Target, a WYL domain-containing protein from Enterobacteriaceae: MPIEGEAGCGYRLLAGYDLPPLMLTTGEVEAVIAALRMVQTWSGETLAKSAESVHEKLLAVLTPEKRRVAERSRIISPNFNKFPQVKARFDLFHSAIDKCQVVHLLYEDEKGELTERDIHPLGLSFWGEVWLLVAWCEARNDYRSFRLDRCRDIHLTGNVFQERHDRSLQAFIALQKAKGYLPEK
Starting binder, a 64-residue minibinder: SHRLRKRLKELAKQMKVQNEIFVQYIEAALNGEEPPYSDQQFRDADIAYHQLVQEYMEVRAELN

Computed backbone of the complex, before any changes:
């Protein structure tokens, strides 16, 4: 099997394949199935569709025994309180993060007050049943986290922001760990 | 049955209440604000949430 260590070039064995067939252990199969279920339940529609496609491809190439492991896995990720608007918000923010797009946000705070601002989306983190968006907030001139379930209106401004090492998800995480507000692992 | 499905809805509401405490604490901390709950209230909410999830799964199993 001609597997190369380089991404994107050495993994094409047959027409229509991006990667060679993977040799997965039983435990690796269950880990992948659990991860796919979590993505399908909690992420946006675009990632959920990709996770479904990966699941179908995986089942198609597994041996009967490993397929049985995948089908019988008891690791589940149920969504007890569906909020379908969050999936669309996830998709918009995920795309905006990837493309460094400035977003205009109408946000409802804990007291129910509506305020607007332009933000630079930097990352998404999952906290139980709630997603937090980490962004640079122009009005605040600082980082701010926003709950996706409180983002009442979201649209792209048409502007892009420049990636900055000192205004990044990684920089935010490091700052919060230094303050003791995030767990180290 | 109608009774079990009603119980599931009640449990889901209670889970949301407990998770809300957890999220408000975390959100305030990440924004450099004083959390609206004590560390003990935060821990109690986490415990209560997991107990409610367990009960939810038990009731769901009875429907099947």
């Amino acid at each position: 099997m001609p597997i190369e260590g380089e991404a994107g070039c050495g993994y094409r064995l047959l027409a229509g394949y991006d990667l060679p067939p993977l040799m997965l252990t039983t435990g690796e199969v269950e880990a992948v199935i659990a991860a796919l279920r979590m993505v399908q339940t909690w992420s946006g529609e675009t990632l959920a569709k990709s996770a479904e496609s990966v699941h179908e491809k995986l089942l198609a190439v597994l041996t009967p025994e490993k397929r049985r492991v995948a089908e019988r896995s008891r690791i589940i990720s149920p969504n007890f309180n569906k909020f379908p608007q969050v999936k669309a918000r996830f998709d918009l923010f995920h795309s905006a993060i990837d493309k460094c797009q400035v977003v205009h946000l109408l946000y409802e705070d804990e007291k129910g007050e509506l305020t607007e601002r332009d933000i630079h989306p930097l990352g998404l983190s999952f906290w139980g049943e709630v997603w937090l968006l980490v962004a640079w907030c122009e009005a605040r001139n600082d980082y701010r986290s926003f709950r996706l379930d409180r983002c009442r209106d979201i649209h792209l401004t048409g502007n892009v922001f420049q990636e900055r090492h000192d205004r990044s998800l990684q920089a935010f995480i490091a700052l919060q760990k230094a303050k003791g507000y995030l767990p180290e692992k | 049955s109608h009774r079990l499905r009603k119980r599931l809805k009640e449990l889901a509401k209670q889970m949301k209440v407990q998770n809300e405490i957890f999220v408000q604490y975390i959100e305030a901390a990440l924004n450099g604000e004083e959390p609206p709950y004590s560390d003990q209230q935060f821990r109690d909410a986490d415990i209560a949430y997991h107990q409610l999830v367990q009960e939810y799964m038990e009731v769901r199993a009875e429907l099947n």

All structures and all binding effects described here are computed predictions; none has been measured.

With L30W, the predicted hold of the binder on the target tightens. Residue 30 lies in the binder's first helix. In the starting design, Leu30 packs on target residues Trp127, Phe172, Gln176 and Leu182. Trp30 keeps all four and adds Ser125, Leu132, Val134 and Ser145, along with a hydrogen bond to the backbone of target Tyr181. Nearby, binder Asn19 also gains hydrogen bonds to the backbone of target Trp127 and Glu129. The likely reason is size: the broad aromatic side chain covers more of this largely hydrophobic patch than leucine can. The mutant becomes the new parent, with Trp30 carried forward.

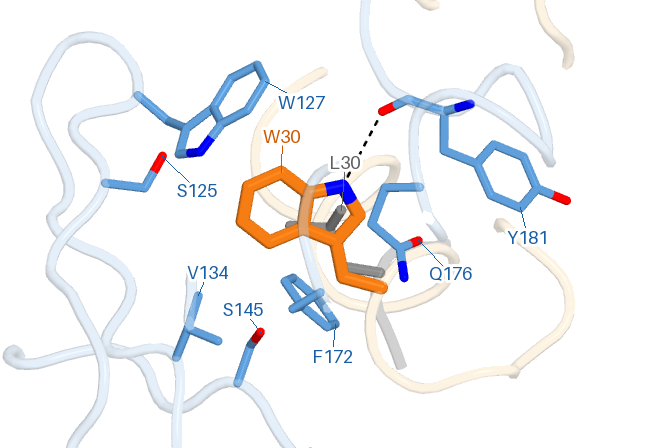
L30W, with the old side chain in gray, the new one in orange and target residues including Trp127, Phe172, Gln176 and Tyr181 in blue. Each close-up shows one of several predicted models, with close polar atoms joined by dashes; the text goes by what most predictions agree on, which may be fewer bonds.

As far as binding the target goes, W30Y is predicted to be strongly detrimental. The parent's Trp30 packs across target Ser125, Trp127, Leu132, Val134, Ser145, Phe172, Gln176 and Leu182, and bonds to the backbone of Tyr181. For Tyr30 the model does not settle on a reliable placement, so its contacts cannot be compared one by one. Tyrosine is aromatic too, but it is smaller than tryptophan and ends in a polar hydroxyl, which probably suits this greasy surface less well. The parent stays as it is.

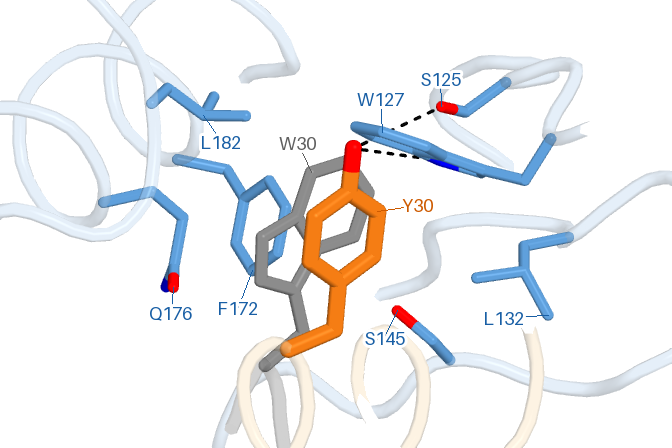
W30Y, shown with target residues including Trp127, Leu132, Phe172 and Leu182.

The next mutant combines V23L, E27K, A29M and Y56L. Together they are predicted to hurt binding to the target badly. Three of the positions are in the first helix: Val23 packs on target Trp127, Val130 and Arg147; Glu27 bonds to Tyr107 and forms a salt bridge with Arg150 while packing on Arg147; Ala29 packs on Tyr181. Tyr56, in the second helix, packs on Ile76, Pro78 and Phe80. None of the new side chains is placed with confidence. Lys27 puts a positive charge where the target presents two arginines, so repulsion is a plausible contributor, but the four replacements are not separated. The parent is retained.

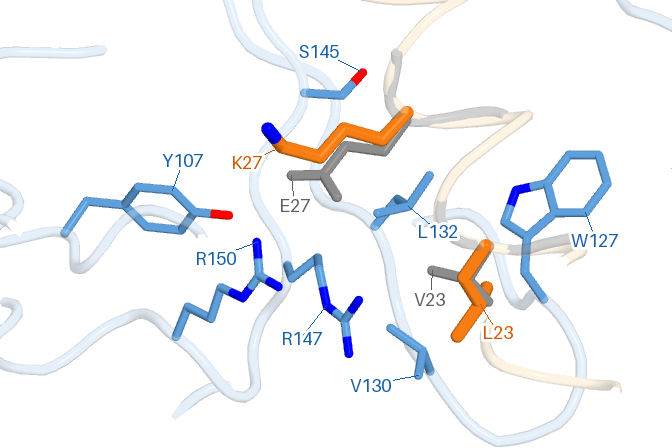
V23L and E27K, laid onto the parent's pose, with target residues including Tyr107, Trp127, Arg147 and Arg150.

With F22Y, Y25F, A29E and W30S, the predicted hold of the binder on the target loosens greatly. All four positions sit in the first helix. In the parent, Phe22 packs on target Trp127, Tyr25 only grazes Tyr181, Ala29 packs on Tyr181, and Trp30 covers the broad patch around Trp127 and Phe172. The mutant's interface is not modelled reliably. Serine at position 30 is small and polar and cannot fill the space of a tryptophan, which may account for part of the loss; how much belongs to the other three replacements is unknown. The parent does not change.

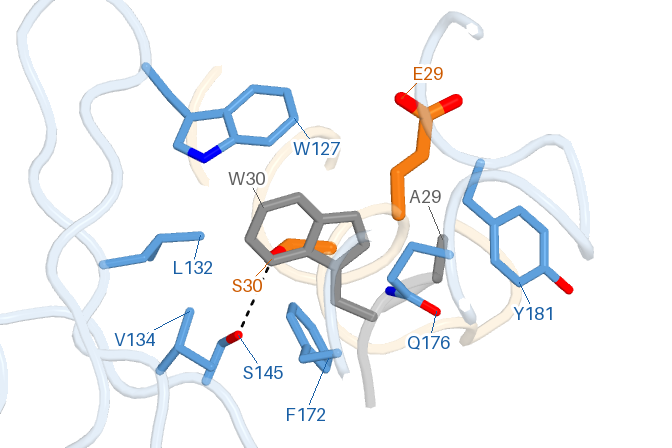
W30S and A29E, shown with target residues including Trp127, Leu132, Phe172 and Tyr181.

As far as binding the target goes, W30R is predicted to be strongly detrimental. This is a single replacement, so the effect belongs to position 30 alone. The parent's tryptophan lies against target Trp127, Leu132, Val134, Phe172 and Leu182, among others, and bonds to the backbone of Tyr181. Arg30 has no dependable modelled position. Arginine is long enough to reach across the site, but it carries a positive charge, and burying that charge against mostly hydrophobic side chains is probably costly. Trp30 remains in the parent.

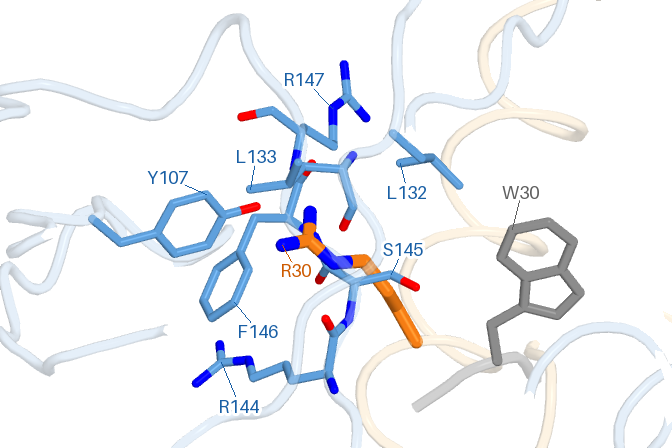
W30R, laid onto the parent's pose, with target residues including Leu132, Arg144, Phe146 and Arg147.

K16G is a single replacement in the middle of the first helix. It is predicted to help binding to the target. The parent's Lys16 makes a hydrogen bond to target Asn81. Gly16 gives that up and comes only marginally near Lys82 and Glu129. In exchange, Tyr49 on the binder's second helix now packs on target Gly128 and Glu129. Losing the bulky lysine side chain may give Tyr49 room to settle there, though this is an inference. Glycine usually weakens a helix, so the gain is not something general rules would promise. The mutant becomes the new parent and carries Gly16 forward.

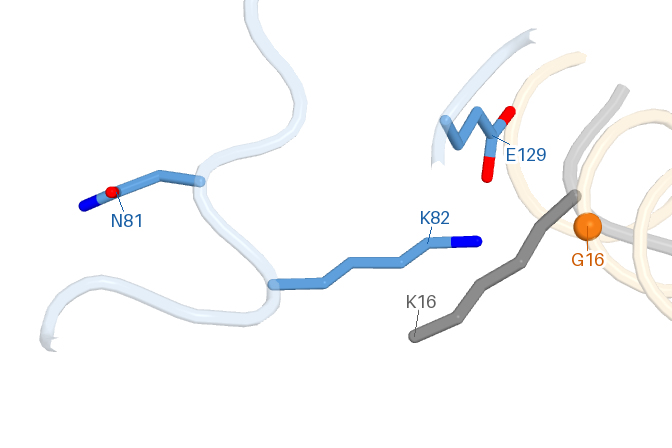
K16G, shown with target residues Asn81, Lys82 and Glu129.

With W30M, the predicted hold of the binder on the target loosens greatly. In the current parent, Trp30 packs on target Ser125, Trp127, Leu132, Val134, Phe172, Gln176 and Leu182 and keeps its bond to the backbone of Tyr181. Met30 cannot be placed with confidence. Methionine is hydrophobic, so polarity is not the obvious problem; it is slimmer than tryptophan and lacks the flat aromatic surface, and probably covers less of the patch. The parent keeps Trp30.

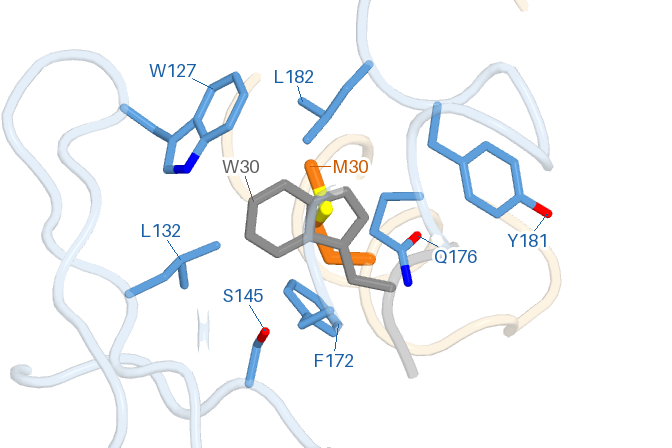
W30M, shown with target residues including Trp127, Leu132, Phe172 and Leu182.

As far as binding the target goes, the combination of A12P, M15L, E27D and R60L is predicted to be strongly detrimental. Here the contacts of the mutant can be read. Pro12 and Leu15, in the first helix, still pack on target Phe80, and Leu60, in the second, still packs on Ile76. The clearest change is at position 27: Glu27 bonds to Tyr107 and pairs with Arg150, whereas Asp27 loses both and bonds to Ser145 instead, still packing on Arg147. Aspartate is shorter by one carbon, which may explain the lost reach. Even so, the size of the drop cannot be assigned to any one replacement. The parent stands.

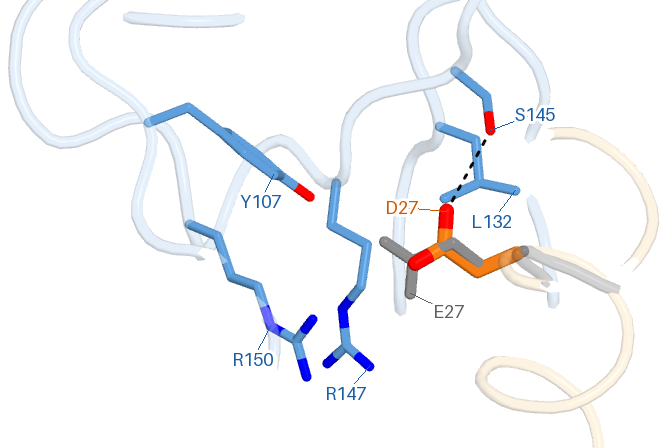
E27D, shown with target residues including Tyr107, Ser145, Arg147 and Arg150.

I26L changes one first-helix residue that packs on target Trp127. It is predicted to hurt binding to the target badly. Leucine and isoleucine have the same size and the same hydrophobic character, differing only in where the side chain branches. The new residue has no trustworthy placement, and the known contact does not explain why so modest a change costs so much. A tight demand on side-chain shape is one possibility. Ile26 stays in the parent.

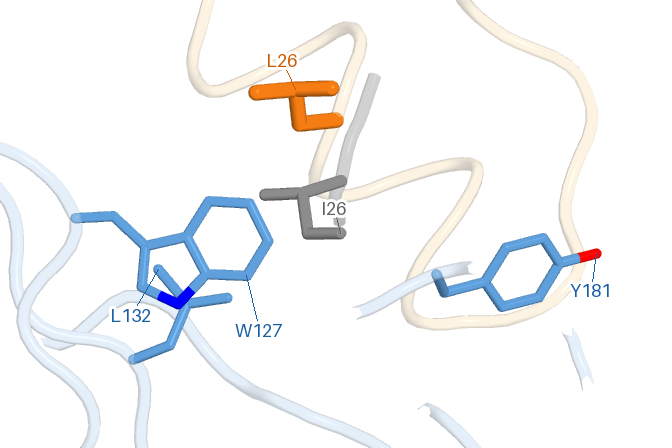
I26L, shown with target residues Trp127, Leu132 and Tyr181.

With E27Y, the predicted hold of the binder on the target loosens greatly. The parent's Glu27, in the first helix, has a hydrogen bond to target Tyr107, a salt bridge with Arg150 and packing on Arg147. The model gives no firm position for Tyr27. Tyrosine has no negative charge to offer the arginines, and in this background that loss may outweigh anything its ring can add. The parent retains Glu27.

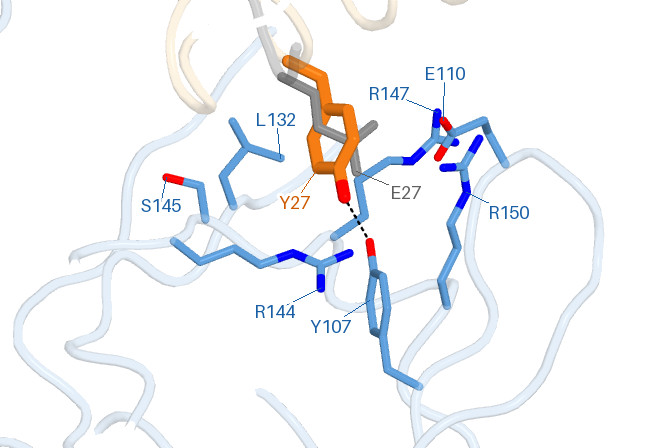
E27Y, shown with target residues including Tyr107, Glu110, Arg147 and Arg150.

As far as binding the target goes, the combination of F22M, E27Y, Q40E and D44N is predicted to be beneficial. Tyr27 now has a clear position: it keeps a hydrogen bond to target Tyr107 and packs on Tyr107, Phe146 and Arg147, in place of the salt bridge of Glu27 with Arg150. Met22 loses the packing of Phe22 on Trp127. Positions 40 and 42 to 44 lie in the second helix, and neither Glu40 nor Asn44 touches the target steadily, before or after. Elsewhere, Trp30 adds packing on Ile173 and Phe42 packs on Pro183, while Asn31 loses its backbone hydrogen bond to Arg140. The aromatic ring of Tyr27 probably gains from the broader packing, yet the same replacement alone is predicted to be damaging, so its value seems to depend on its companions. Which of them matters is not resolved. All four are carried into the new parent.

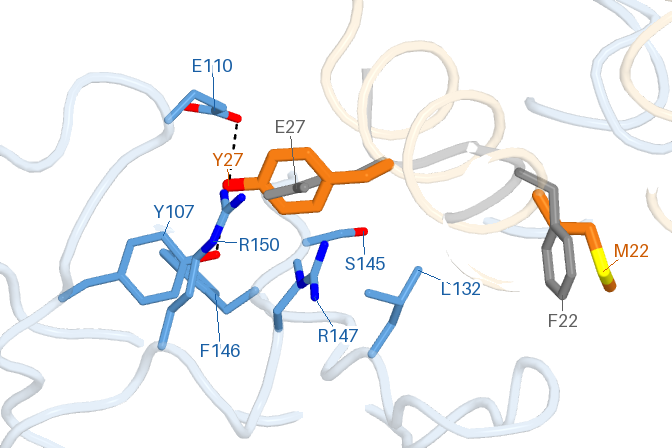
E27Y and F22M, shown with target residues including Tyr107, Phe146, Arg147 and Arg150.

W30G returns to the central position of the first helix. It is predicted to hurt binding to the target badly. The parent's Trp30 packs on target Ser125, Trp127, Leu132, Val134, Phe172, Ile173, Gln176 and Leu182. Gly30 makes only marginal contact with Tyr143, Arg144, Ser145, Phe172 and Gln176. A few neighbors pick up new packing: Ile26 on Leu132, Tyr27 on Ser145, and Met57 on Pro78. These do not appear to compensate for the missing side chain, which leaves the hydrophobic patch largely uncovered. The parent is unchanged.

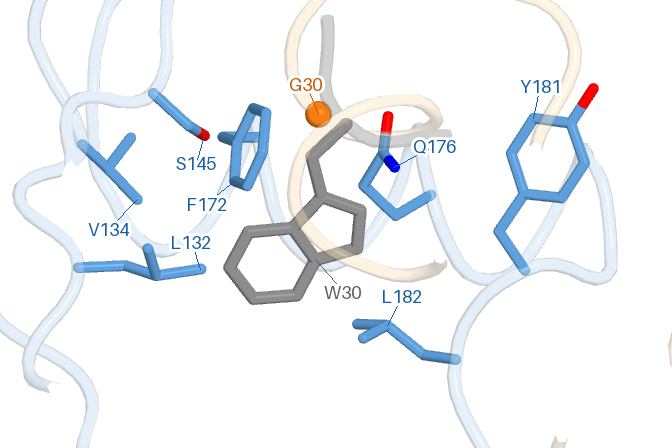
W30G, shown with target residues including Leu132, Val134, Phe172 and Leu182.

With H2E, the predicted hold of the binder on the target is essentially unchanged. Residue 2 is at the start of the first helix, and neither His2 nor Glu2 has a steady contact with the target. The switch to a negative charge therefore has little to act on, which fits the flat result. The replacement is not carried forward.

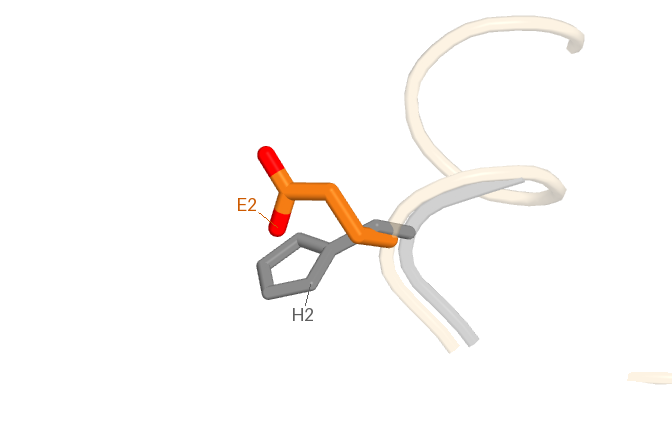
H2E, with no target residue close enough to be drawn.

As far as binding the target goes, S1D is predicted to be close to neutral. Ser1 is in the loose end ahead of the first helix, away from the target, and Asp1 is equally distant. As with its neighbor, a new negative charge here probably meets no partner. The parent keeps Ser1.

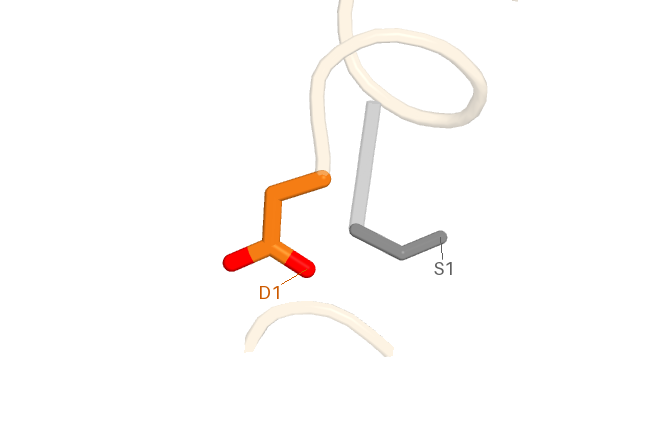
S1D, with no target residue close enough to be drawn.

The next mutant brings together Y25L, W30L, N31S and Y56I. The set is predicted to hurt binding to the target badly. In the parent, Tyr25 packs on target Tyr181, Trp30 fills the hydrophobic patch, Asn31 packs on Ser145 and bonds to its backbone, and Tyr56, in the second helix, packs on Pro78 and Phe80. The mutant's contacts are not modelled dependably. Three of the four replacements exchange an aromatic ring for a smaller aliphatic chain, so lost packing surface is a reasonable suspect, but the shares are unknown. The parent remains.

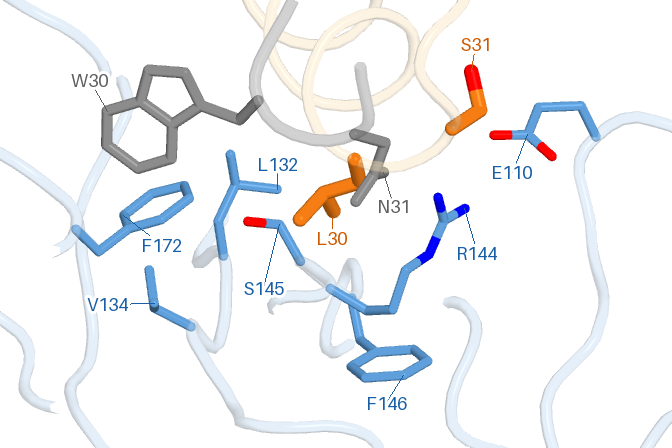
W30L and N31S, laid onto the parent's pose, with target residues including Leu132, Val134, Ser145 and Phe172.

With I26W, the predicted hold of the binder on the target loosens greatly. Ile26 packs on target Trp127 from the first helix. Trp26 has no confident position. Tryptophan is much larger than isoleucine, and the space here may be too small for it. Since leucine, of equal size, is also predicted to fail at this position, bulk alone does not tell the whole story. Ile26 is retained.

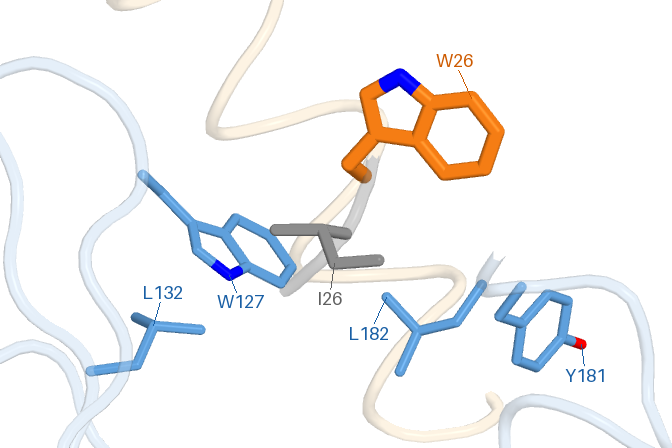
I26W, shown with target residues Trp127, Leu132, Tyr181 and Leu182.

As far as binding the target goes, the combination of R3K, N19Q, Y25K and Y27E is predicted to be strongly detrimental. Arg3 has no steady target contact. Asn19 bonds to the backbone of target Trp127 and Glu129, Tyr25 packs on Tyr181, and Tyr27 bonds to Tyr107 and packs on Phe146 and Arg147. No replacement has a reliable modelled position. Lys25 and Glu27 both remove aromatic rings that pack on the target, which may weaken the interface, although the separate contributions are not known. The parent is kept.

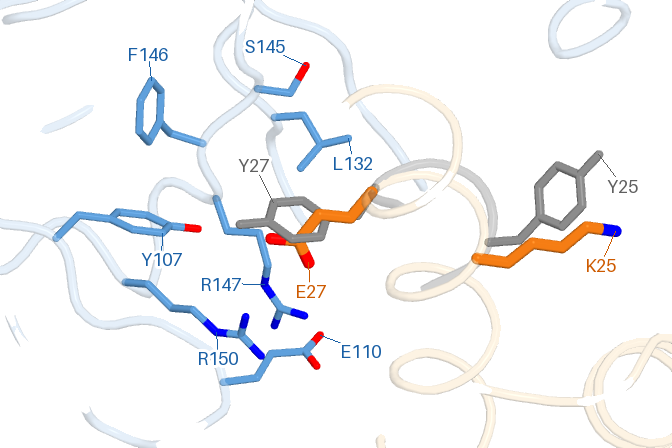
Y27E and Y25K, shown with target residues including Tyr107, Phe146, Arg147 and Arg150.

The mutant with G16P, N19K, A29L and N31H has all its replacements in the first helix. It is predicted to hurt binding to the target badly. In the parent, Gly16 scarcely meets Glu129, Asn19 bonds to the backbone of Trp127 and Glu129, Ala29 packs on Tyr181, and Asn31 bonds to the backbone of Ser145. The new contacts cannot be read with confidence. Proline inside a helix tends to disrupt it, so Pro16 may disturb the whole binding surface, but the other three are not cleared. The parent stays in place.

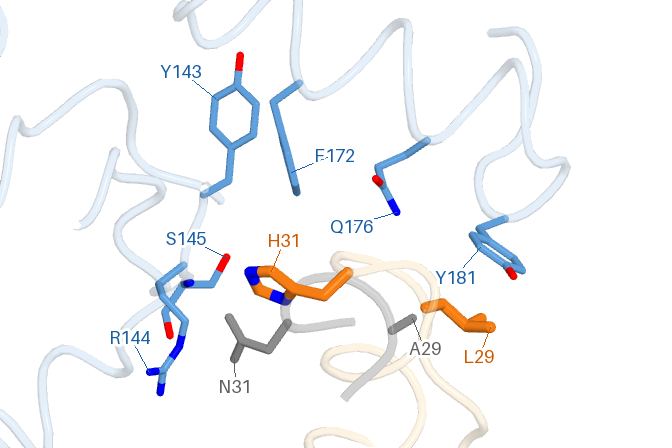
N31H and A29L, shown with target residues including Ser145, Phe172, Gln176 and Tyr181.

The best design overall is the parent that emerges from the F22M, E27Y, Q40E and D44N combination. It also carries L30W and K16G, and is predicted to bind far better than the starting design.

Final binder: SHRLRKRLKELAKQMGVQNEIMVQYIYAAWNGEEPPYSDEQFRNADIAYHQLVQEYMEVRAELN

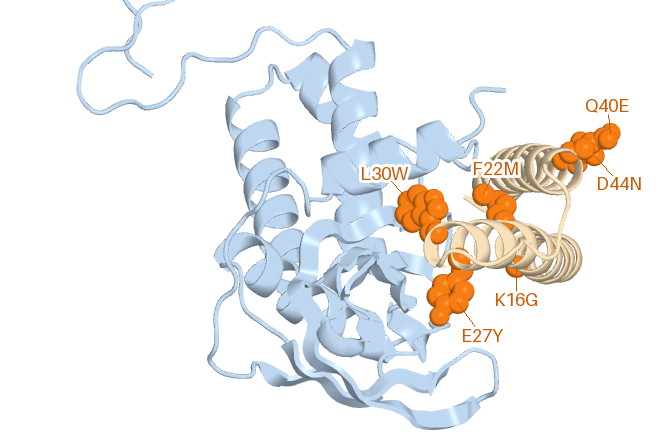
The whole final complex, with the target in pale blue, the binder in pale orange and the side chains that differ from the start as orange spheres.

Taken together, the predictions favor a binder whose first helix carries most of the interface. Position 30 matters most clearly. It wants tryptophan, large, flat and hydrophobic, against target Trp127, Leu132, Val134, Phe172 and Leu182; tyrosine, methionine, arginine and glycine each fail there as single replacements. Position 26 wants isoleucine against Trp127, and both leucine and tryptophan are best avoided.

Position 27 faces target Tyr107 and Arg147 and depends on context. Glutamate serves in the earlier background, and tyrosine serves only alongside F22M, Q40E and D44N. Lysine and aspartate appear only in losing combinations, so the case against them is weaker, though a positive charge beside the arginines looks unwise. At position 16, glycine is favored over lysine, and proline is a doubtful choice.

Asn19 and Asn31 offer polar side chains that bond to the target's backbone, while Tyr25 and Ala29 pack on Tyr181, and Tyr56 of the second helix packs on Pro78 and Phe80. Changes at these positions are tested only in losing groups, so keeping them is the cautious course rather than a proven need. The first two residues lie clear of the target, and the replacements tried there make little predicted difference.